The surface this binder covers is made of parts of two helices and the loops beside them. Prolines, a leucine and several small residues form a largely nonpolar patch, bordered by a glutamate and an arginine. It belongs to D,D-heptose 1,7-bisphosphate phosphatase from Planctomycetota, and the binder is a 64-residue minibinder. Every structure and binding outcome here is computed, and none has been measured.

Target sequence: MTRPAVFLDRDDTLIANAELPDEAFSGKWGDLADPAQVRLLPRVDTACLELRRAGFLLVVITNQGSVARGGATIADVEATNARVAELLPDPDRPGSSLLERTYYCPYHPTGVVEPYNVEHPWRKPQPGMILAATSDLSLDLATSWMIGDAERDVEAGQRAGIDPARCIRVGPNGTLPDLAAVAARILRSP

Starting binder: VRRRSMSELLREARREFRRYLAARGIRATSIDVEAVIINGRLAHFLFSFRADGRRRFQYIRVTN

Here is the predicted structure of the unmutated complex.
Amino acid sequence: MTRPAVFLDRDDTLIANAELPDEAFSGKWGDLADPAQVRLLPRVDTACLELRRAGFLLVVITNQGSVARGGATIADVEATNARVAELLPDPDRPGSSLLERTYYCPYHPTGVVEPYNVEHPWRKPQPGMILAATSDLSLDLATSWMIGDAERDVEAGQRAGIDPARCIRVGPNGTLPDLAAVAARILRSP
Amino acid sequence: VRRRSMSELLREARREFRRYLAARGIRATSIDVEAVIINGRLAHFLFSFRADGRRRFQYIRVTN
């Protein structure tokens, strides 16, 4: 029995990143390493709850090339990802997160930290993380969605086989402003 | 509805991979198929290859 999913980018989709002040980052701007700096974007919690209650598994798909650049360690990425999940508790399943699972790619070919400074099939716009999640969780790509703030997110979803109409870019350069708008769109046509 | 054999899918995947390389002007050597991932009617073949002095990867999707 396969399940529908909403695949979600992390930075600037679930949590604030680009808008954070330089002091929030220990390395290059945008390389979030400190879980105390994790902030949900407005109404992300409400949107995630509505999608979960509608029967979607929520799966995070995030490039974390910060590791390859030296701006975060693996432990930092795991701690920040854990904090995101902690900020999204599932009221219907006490002790559980609304997020079913998080996949991250620490590799970037132009980084400086071995062994992460290589190409990797998980790095978006490649679909590797989406495909891994689909296998691990028995997901139905035909009824699934991919949401993120960058063109690489839309492309990763499309390459995985998600319907182009279900691959949505959010933010100022997107077709919808935020995850709350996307949730409303999804719930009209699940 | 007739399902295709793995050999038929692989042959199509190799043809699509050659088209991918040609469209981008990539000269590849040491081409291998590292994995195939089946999800319903979709098959994703992970190609690895050497180009531009480094090892690179590309998923090629085919439909059964």

The starting binder meets the target mainly through three strands. I37 on the first lies against target L131, and N39 in the following loop touches target T134. On the second, H44 contacts target L131, R159 and A160, while L46 rests on target P121. The third supplies R54, R56, F57, Y59 and R61. Each mutant is compared with the parent, meaning the best design so far, and its substitutions are kept only if it improves on that parent.

I37V+N39Q comes out far behind in the prediction. Valine shortens the side chain against target L131, glutamine lengthens the one against target T134, and the binder can no longer be placed reliably. Either could disturb the fit, but their effects cannot be separated.

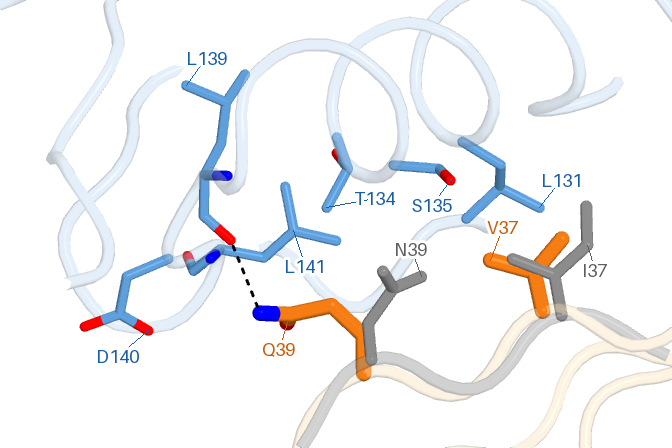
Binder substitutions I37V+N39Q near target L131, T134 and L139, with old side chains in gray, new ones in orange and target residues in blue. Throughout, dashed lines are the polar contacts of just the one model drawn; the text counts only contacts that most of the models share.

S5P is predicted to bind about as tightly as the parent. Neither serine nor proline makes a lasting target contact from this loop position, which probably explains the indifference. S5 stays.

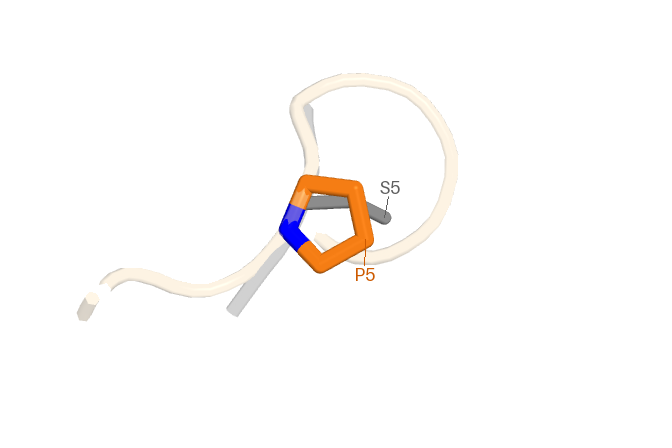
Binder substitution S5P, with no target residue near enough to draw.

With H44F, predicted binding is far weaker. The histidine packs against target L131 and A160 and hydrogen bonds to the backbone of target R159 and A160. Phenylalanine offers a ring without the nitrogens needed for such bonds, a plausible reason why no convincing complex emerges.

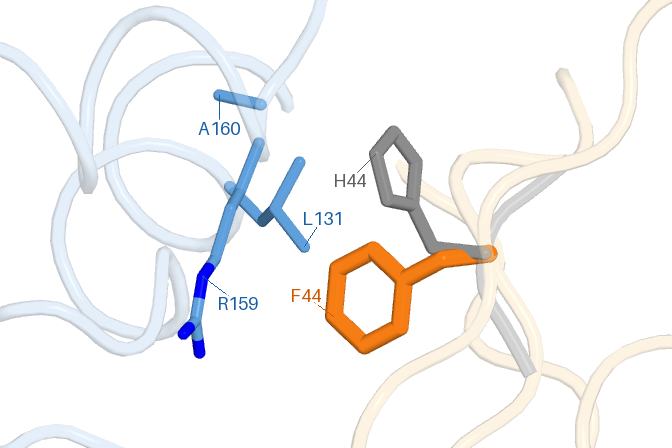
H44F laid onto the parent's pose, beside target L131, R159 and A160.

F57V comes out behind in the prediction. Binder F57 lies against target E119 and P121 and makes a backbone hydrogen bond to target Q126, whereas the mutant's placement is uncertain. Valine generally suits a strand, but it may be too short to cover the surface that the ring does.

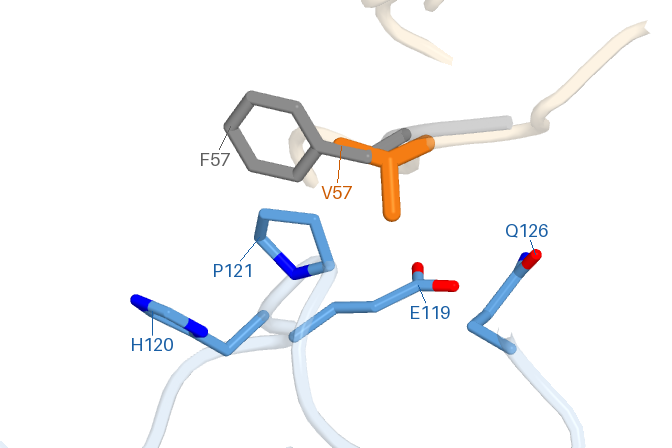
F57V with target E119, H120, P121 and Q126.

A35P+I38L is predicted to bind more tightly and becomes the parent. Neither first-strand position had a steady target contact before. P35 still has none, but L38 now lies against target T134 and S135, and binder N39 gains contact with target T2 and a hydrogen bond to the backbone of target L139. In exchange, binder I37 leaves target L131, and the hydrogen bonds from binder H44 to target R159 and from binder Y59 to target Q126 disappear. Leucine branches farther from the backbone than isoleucine and may reach the helix more easily, although proline could also be reshaping the strand.

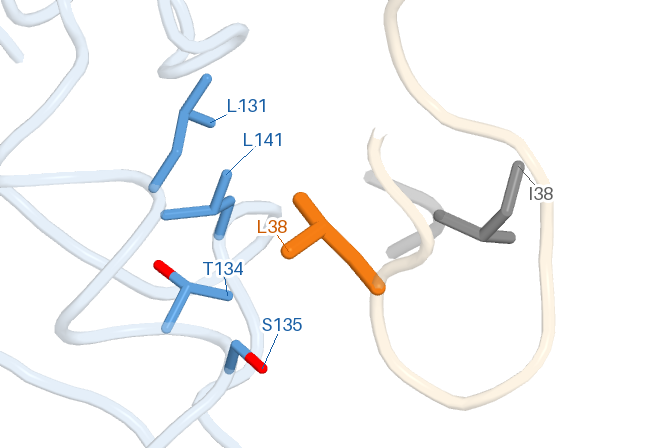
I38L with target L131, T134, S135 and L141.

D32A falls behind this new parent in the prediction. Position 32, on the first strand, holds no steady target contact with either side chain, and binder L38 even gains one with target L131. The contacts do not explain the loss.

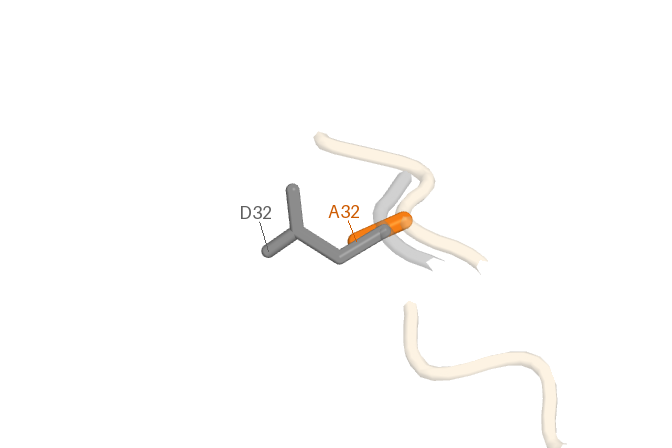
D32A, with no target residue within drawing distance.

R54Q+R55S is predicted to bind far more weakly. In the parent, R54 packs against target E119 and forms a salt bridge with it, while R55 only grazes it. The mutant has no dependable pose. Removing two positive charges beside a glutamate is a likely cause, though neither substitution is tested alone.

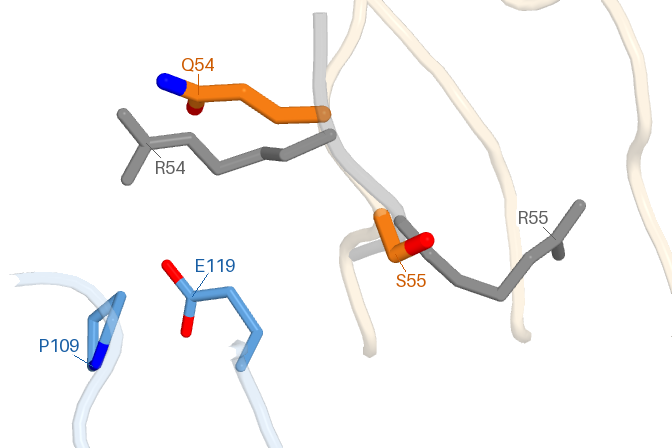
R54Q+R55S laid onto the parent's pose, with target P109 and E119.

The prediction puts Q58R+Y59L far behind. Binder Q58 only brushes target Q126, but Y59 spreads across target P121, P127, G128 and L131, and the mutant finds no reliable placement. Leucine may be unable to replace that broad aromatic face, and arginine may be unwelcome near target R159. Either or both could be responsible.

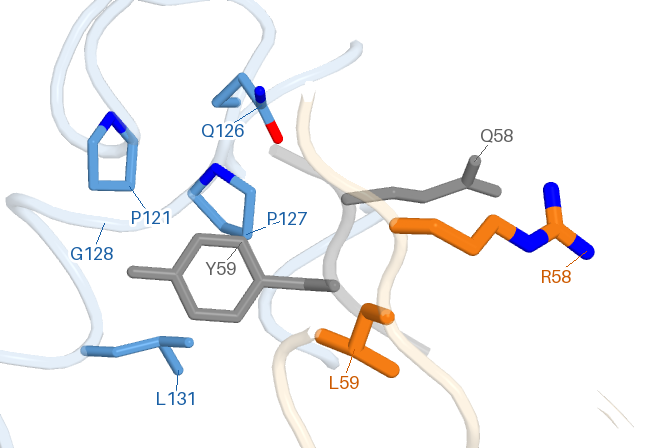
Q58R+Y59L laid onto the parent's pose, with target P121, Q126, P127, G128 and L131.

For R54H+F57Y, binding is predicted to be much weaker. H54 loses the arginine's packing and salt bridge with target E119. Y57 keeps the ring's contacts with target E119, H120 and P121 but loses the backbone hydrogen bond to target Q126, and binder H44 loses its bond to target A160. A shorter, mostly neutral histidine seems a poor partner for the glutamate, although the tyrosine may share the blame.

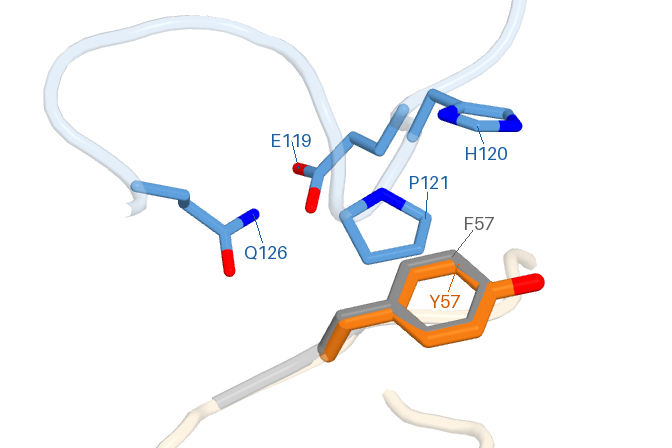
F57Y beside target E119, H120, P121 and Q126.

Q58D comes out ahead in the prediction and is carried forward. A third-strand glutamine that scarcely met target Q126 becomes an aspartate that forms a salt bridge with target R159. Binder H44 also switches its hydrogen bond from the backbone of target A160 to that of R159. The gain probably comes from giving an underused position a charge opposite to its neighbor's on the target.

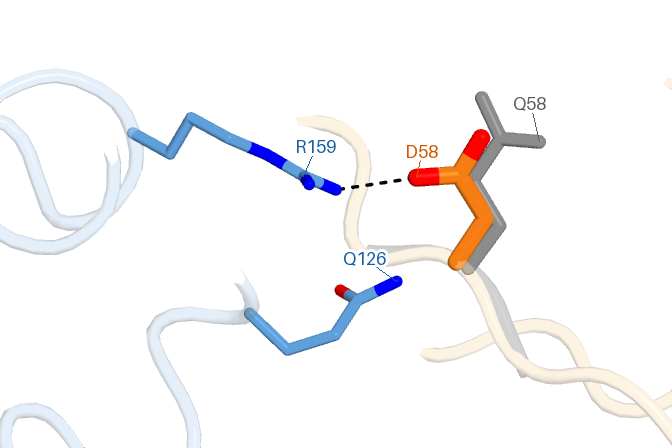
Q58D with target Q126 and R159.

D58H is predicted to bind far more weakly than this parent. Histidine cannot supply the negative charge that paired with target R159, and the complex becomes uncertain. This supports the inference that the aspartate's charge matters.

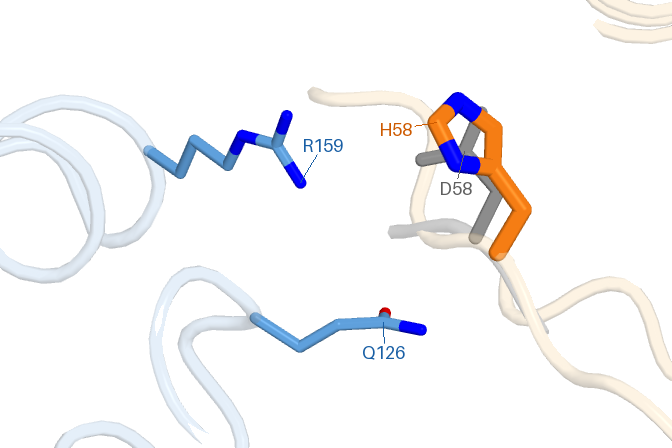
D58H with target Q126 and R159.

D32A+F47V lands far behind in the prediction. Neither D32 nor the second-strand F47 steadily touches the target, yet the mutant cannot be placed with confidence. D32A was already unfavorable alone in an earlier parent. Shrinking F47 might also weaken the binder's own fold, but the interface contacts cannot show that.

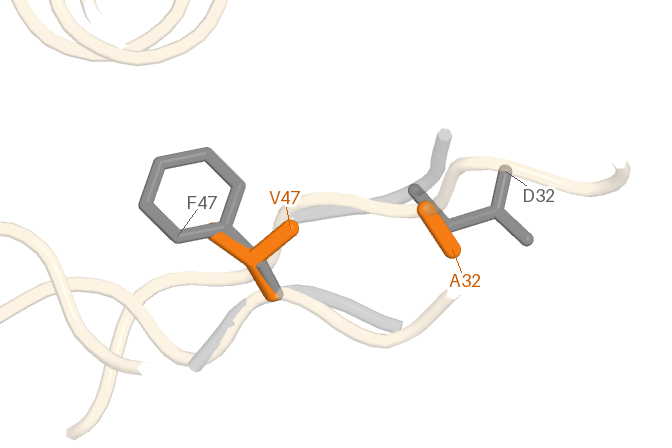
D32A+F47V laid onto the parent's pose, with no target residue close enough to draw.

R55Y is predicted to bind more weakly. Both side chains merely skim target E119 from the third strand, and binder Y59 regains its backbone hydrogen bond to target Q126. No lost contact accounts for the result, though less positive charge near the glutamate might contribute.

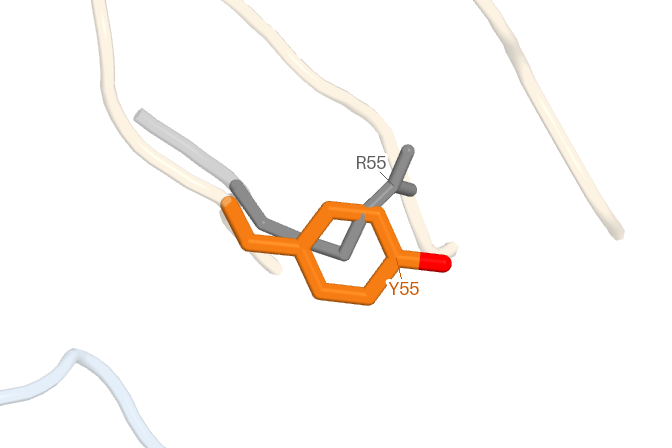
R55Y, with no target residue near enough to be shown.

A43S comes out ahead in the prediction and joins the parent. Neither alanine nor serine makes steady target contact from this second-strand position next to H44, but binder Y59 recovers its backbone hydrogen bond to target Q126. The benefit may be indirect, through how the strands sit. That bond also appeared with R55Y, so it does not guarantee an improvement.

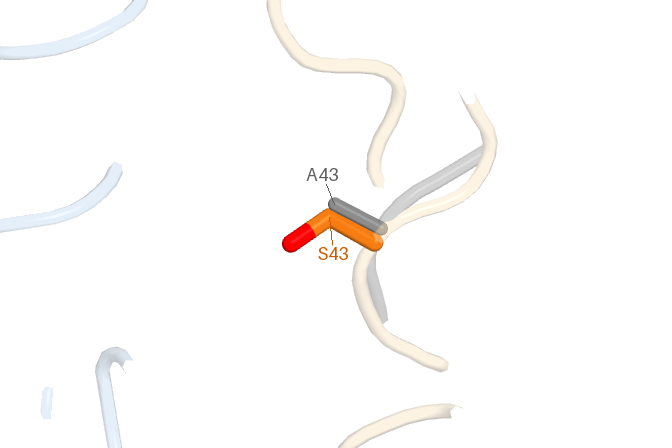
A43S, with no target residue within drawing distance.

With Y59K, the binder is predicted to bind far more weakly. The tyrosine covers target P121, Q126, P127, G128 and L131, and the lysine mutant has no trustworthy pose. A flexible, charged chain is probably a poor match for this largely nonpolar patch. Here the substitution stands alone, so the loss can be assigned to position 59.

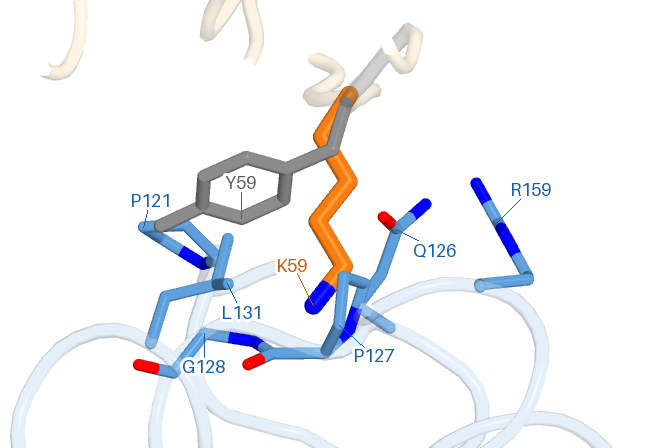
Y59K laid onto the parent's pose, with target P121, Q126, P127, G128, L131 and R159.

R56H comes out roughly level in the prediction. The third-strand arginine by now makes only glancing contact with target E119, whereas histidine packs against it and forms a hydrogen bond. The new contacts may simply offset the lost charge, and R56 stays.

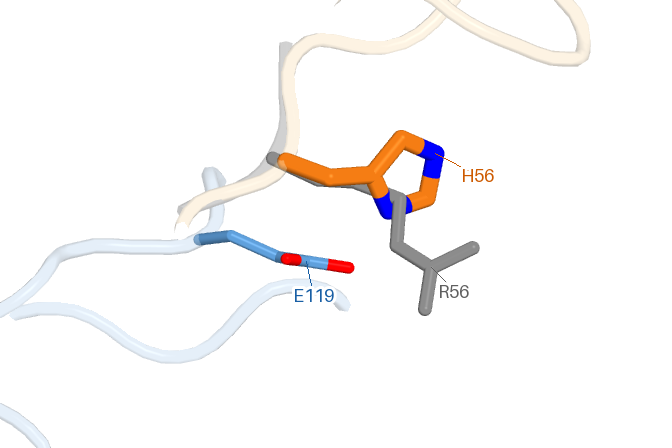
R56H beside target E119.

H44F, made in the current parent, is predicted to bind more weakly. Phenylalanine preserves the packing on target L131 and A160 but loses the hydrogen bond to the backbone of target R159. Binder Y59 also loses its bond to target Q126 and binder R61 leaves target G161, while binder L38 gains contact with target L131. The penalty is smaller than in the starting design, but both results suggest that histidine contributes through its polarity as well as its shape.

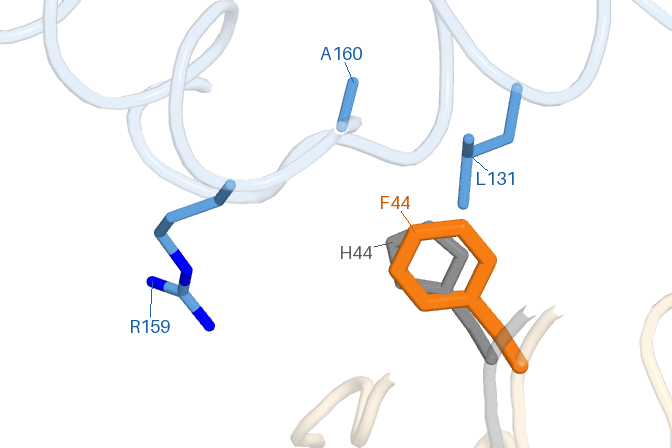
H44F with target L131, R159 and A160.

S30A+D58Q comes out far behind in the prediction. Binder S30 sits in a loop without steady target contact, D58 pairs with target R159, and the mutant has no reliable pose. Losing the salt bridge fits the other results at position 58, although a contribution from S30A cannot be excluded.

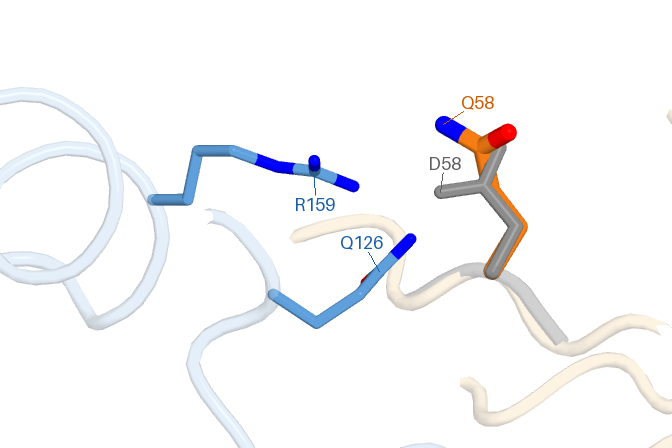
S30A+D58Q laid onto the parent's pose, with target Q126 and R159.

The best design overall carries A35P+I38L+A43S+Q58D. It comes out far ahead of the starting binder in the prediction, and its interface is modelled with confidence.

Final binder: VRRRSMSELLREARREFRRYLAARGIRATSIDVEPVILNGRLSHFLFSFRADGRRRFDYIRVTN

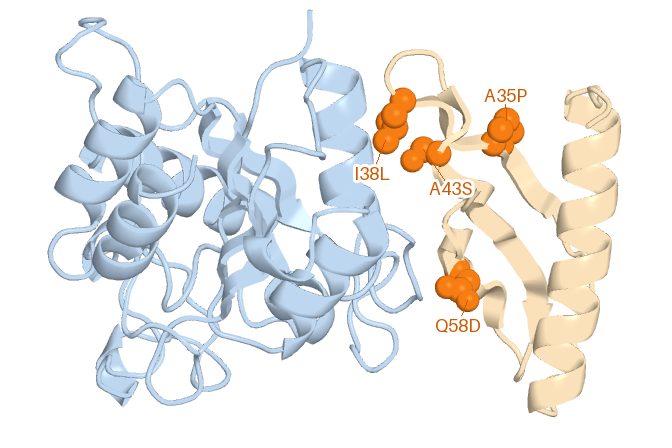
The whole final complex, with the target in pale blue, the binder in pale orange and side chains that differ from the start as orange spheres.

Against this target, the predictions favor a third strand that combines aromatic packing with matched charges. Binder F57 covers target E119, H120 and P121, binder Y59 covers the patch from target P121 to L131, and both make backbone hydrogen bonds to target Q126. Between them, an aspartate at 58 pairs with target R159. Arginines at binder 54 and 55 appear useful near target E119, although the evidence for R54 comes from double mutants and it retains only packing in the final design.

Elsewhere on the binder, the predictions favor histidine at 44, which can both pack and hydrogen bond to the target backbone, and serine beside it at 43. Leucine at 38, introduced together with P35, reaches target T134 and S135, while binder N39, L46 and R61 complete the modelled interface. They disfavor trading the rings at 57 and 59 for small or charged side chains, removing the negative charge at 58, or placing a nonpolar ring at 44. They also disfavor alanine at 32, even though that position makes no steady contact with the target.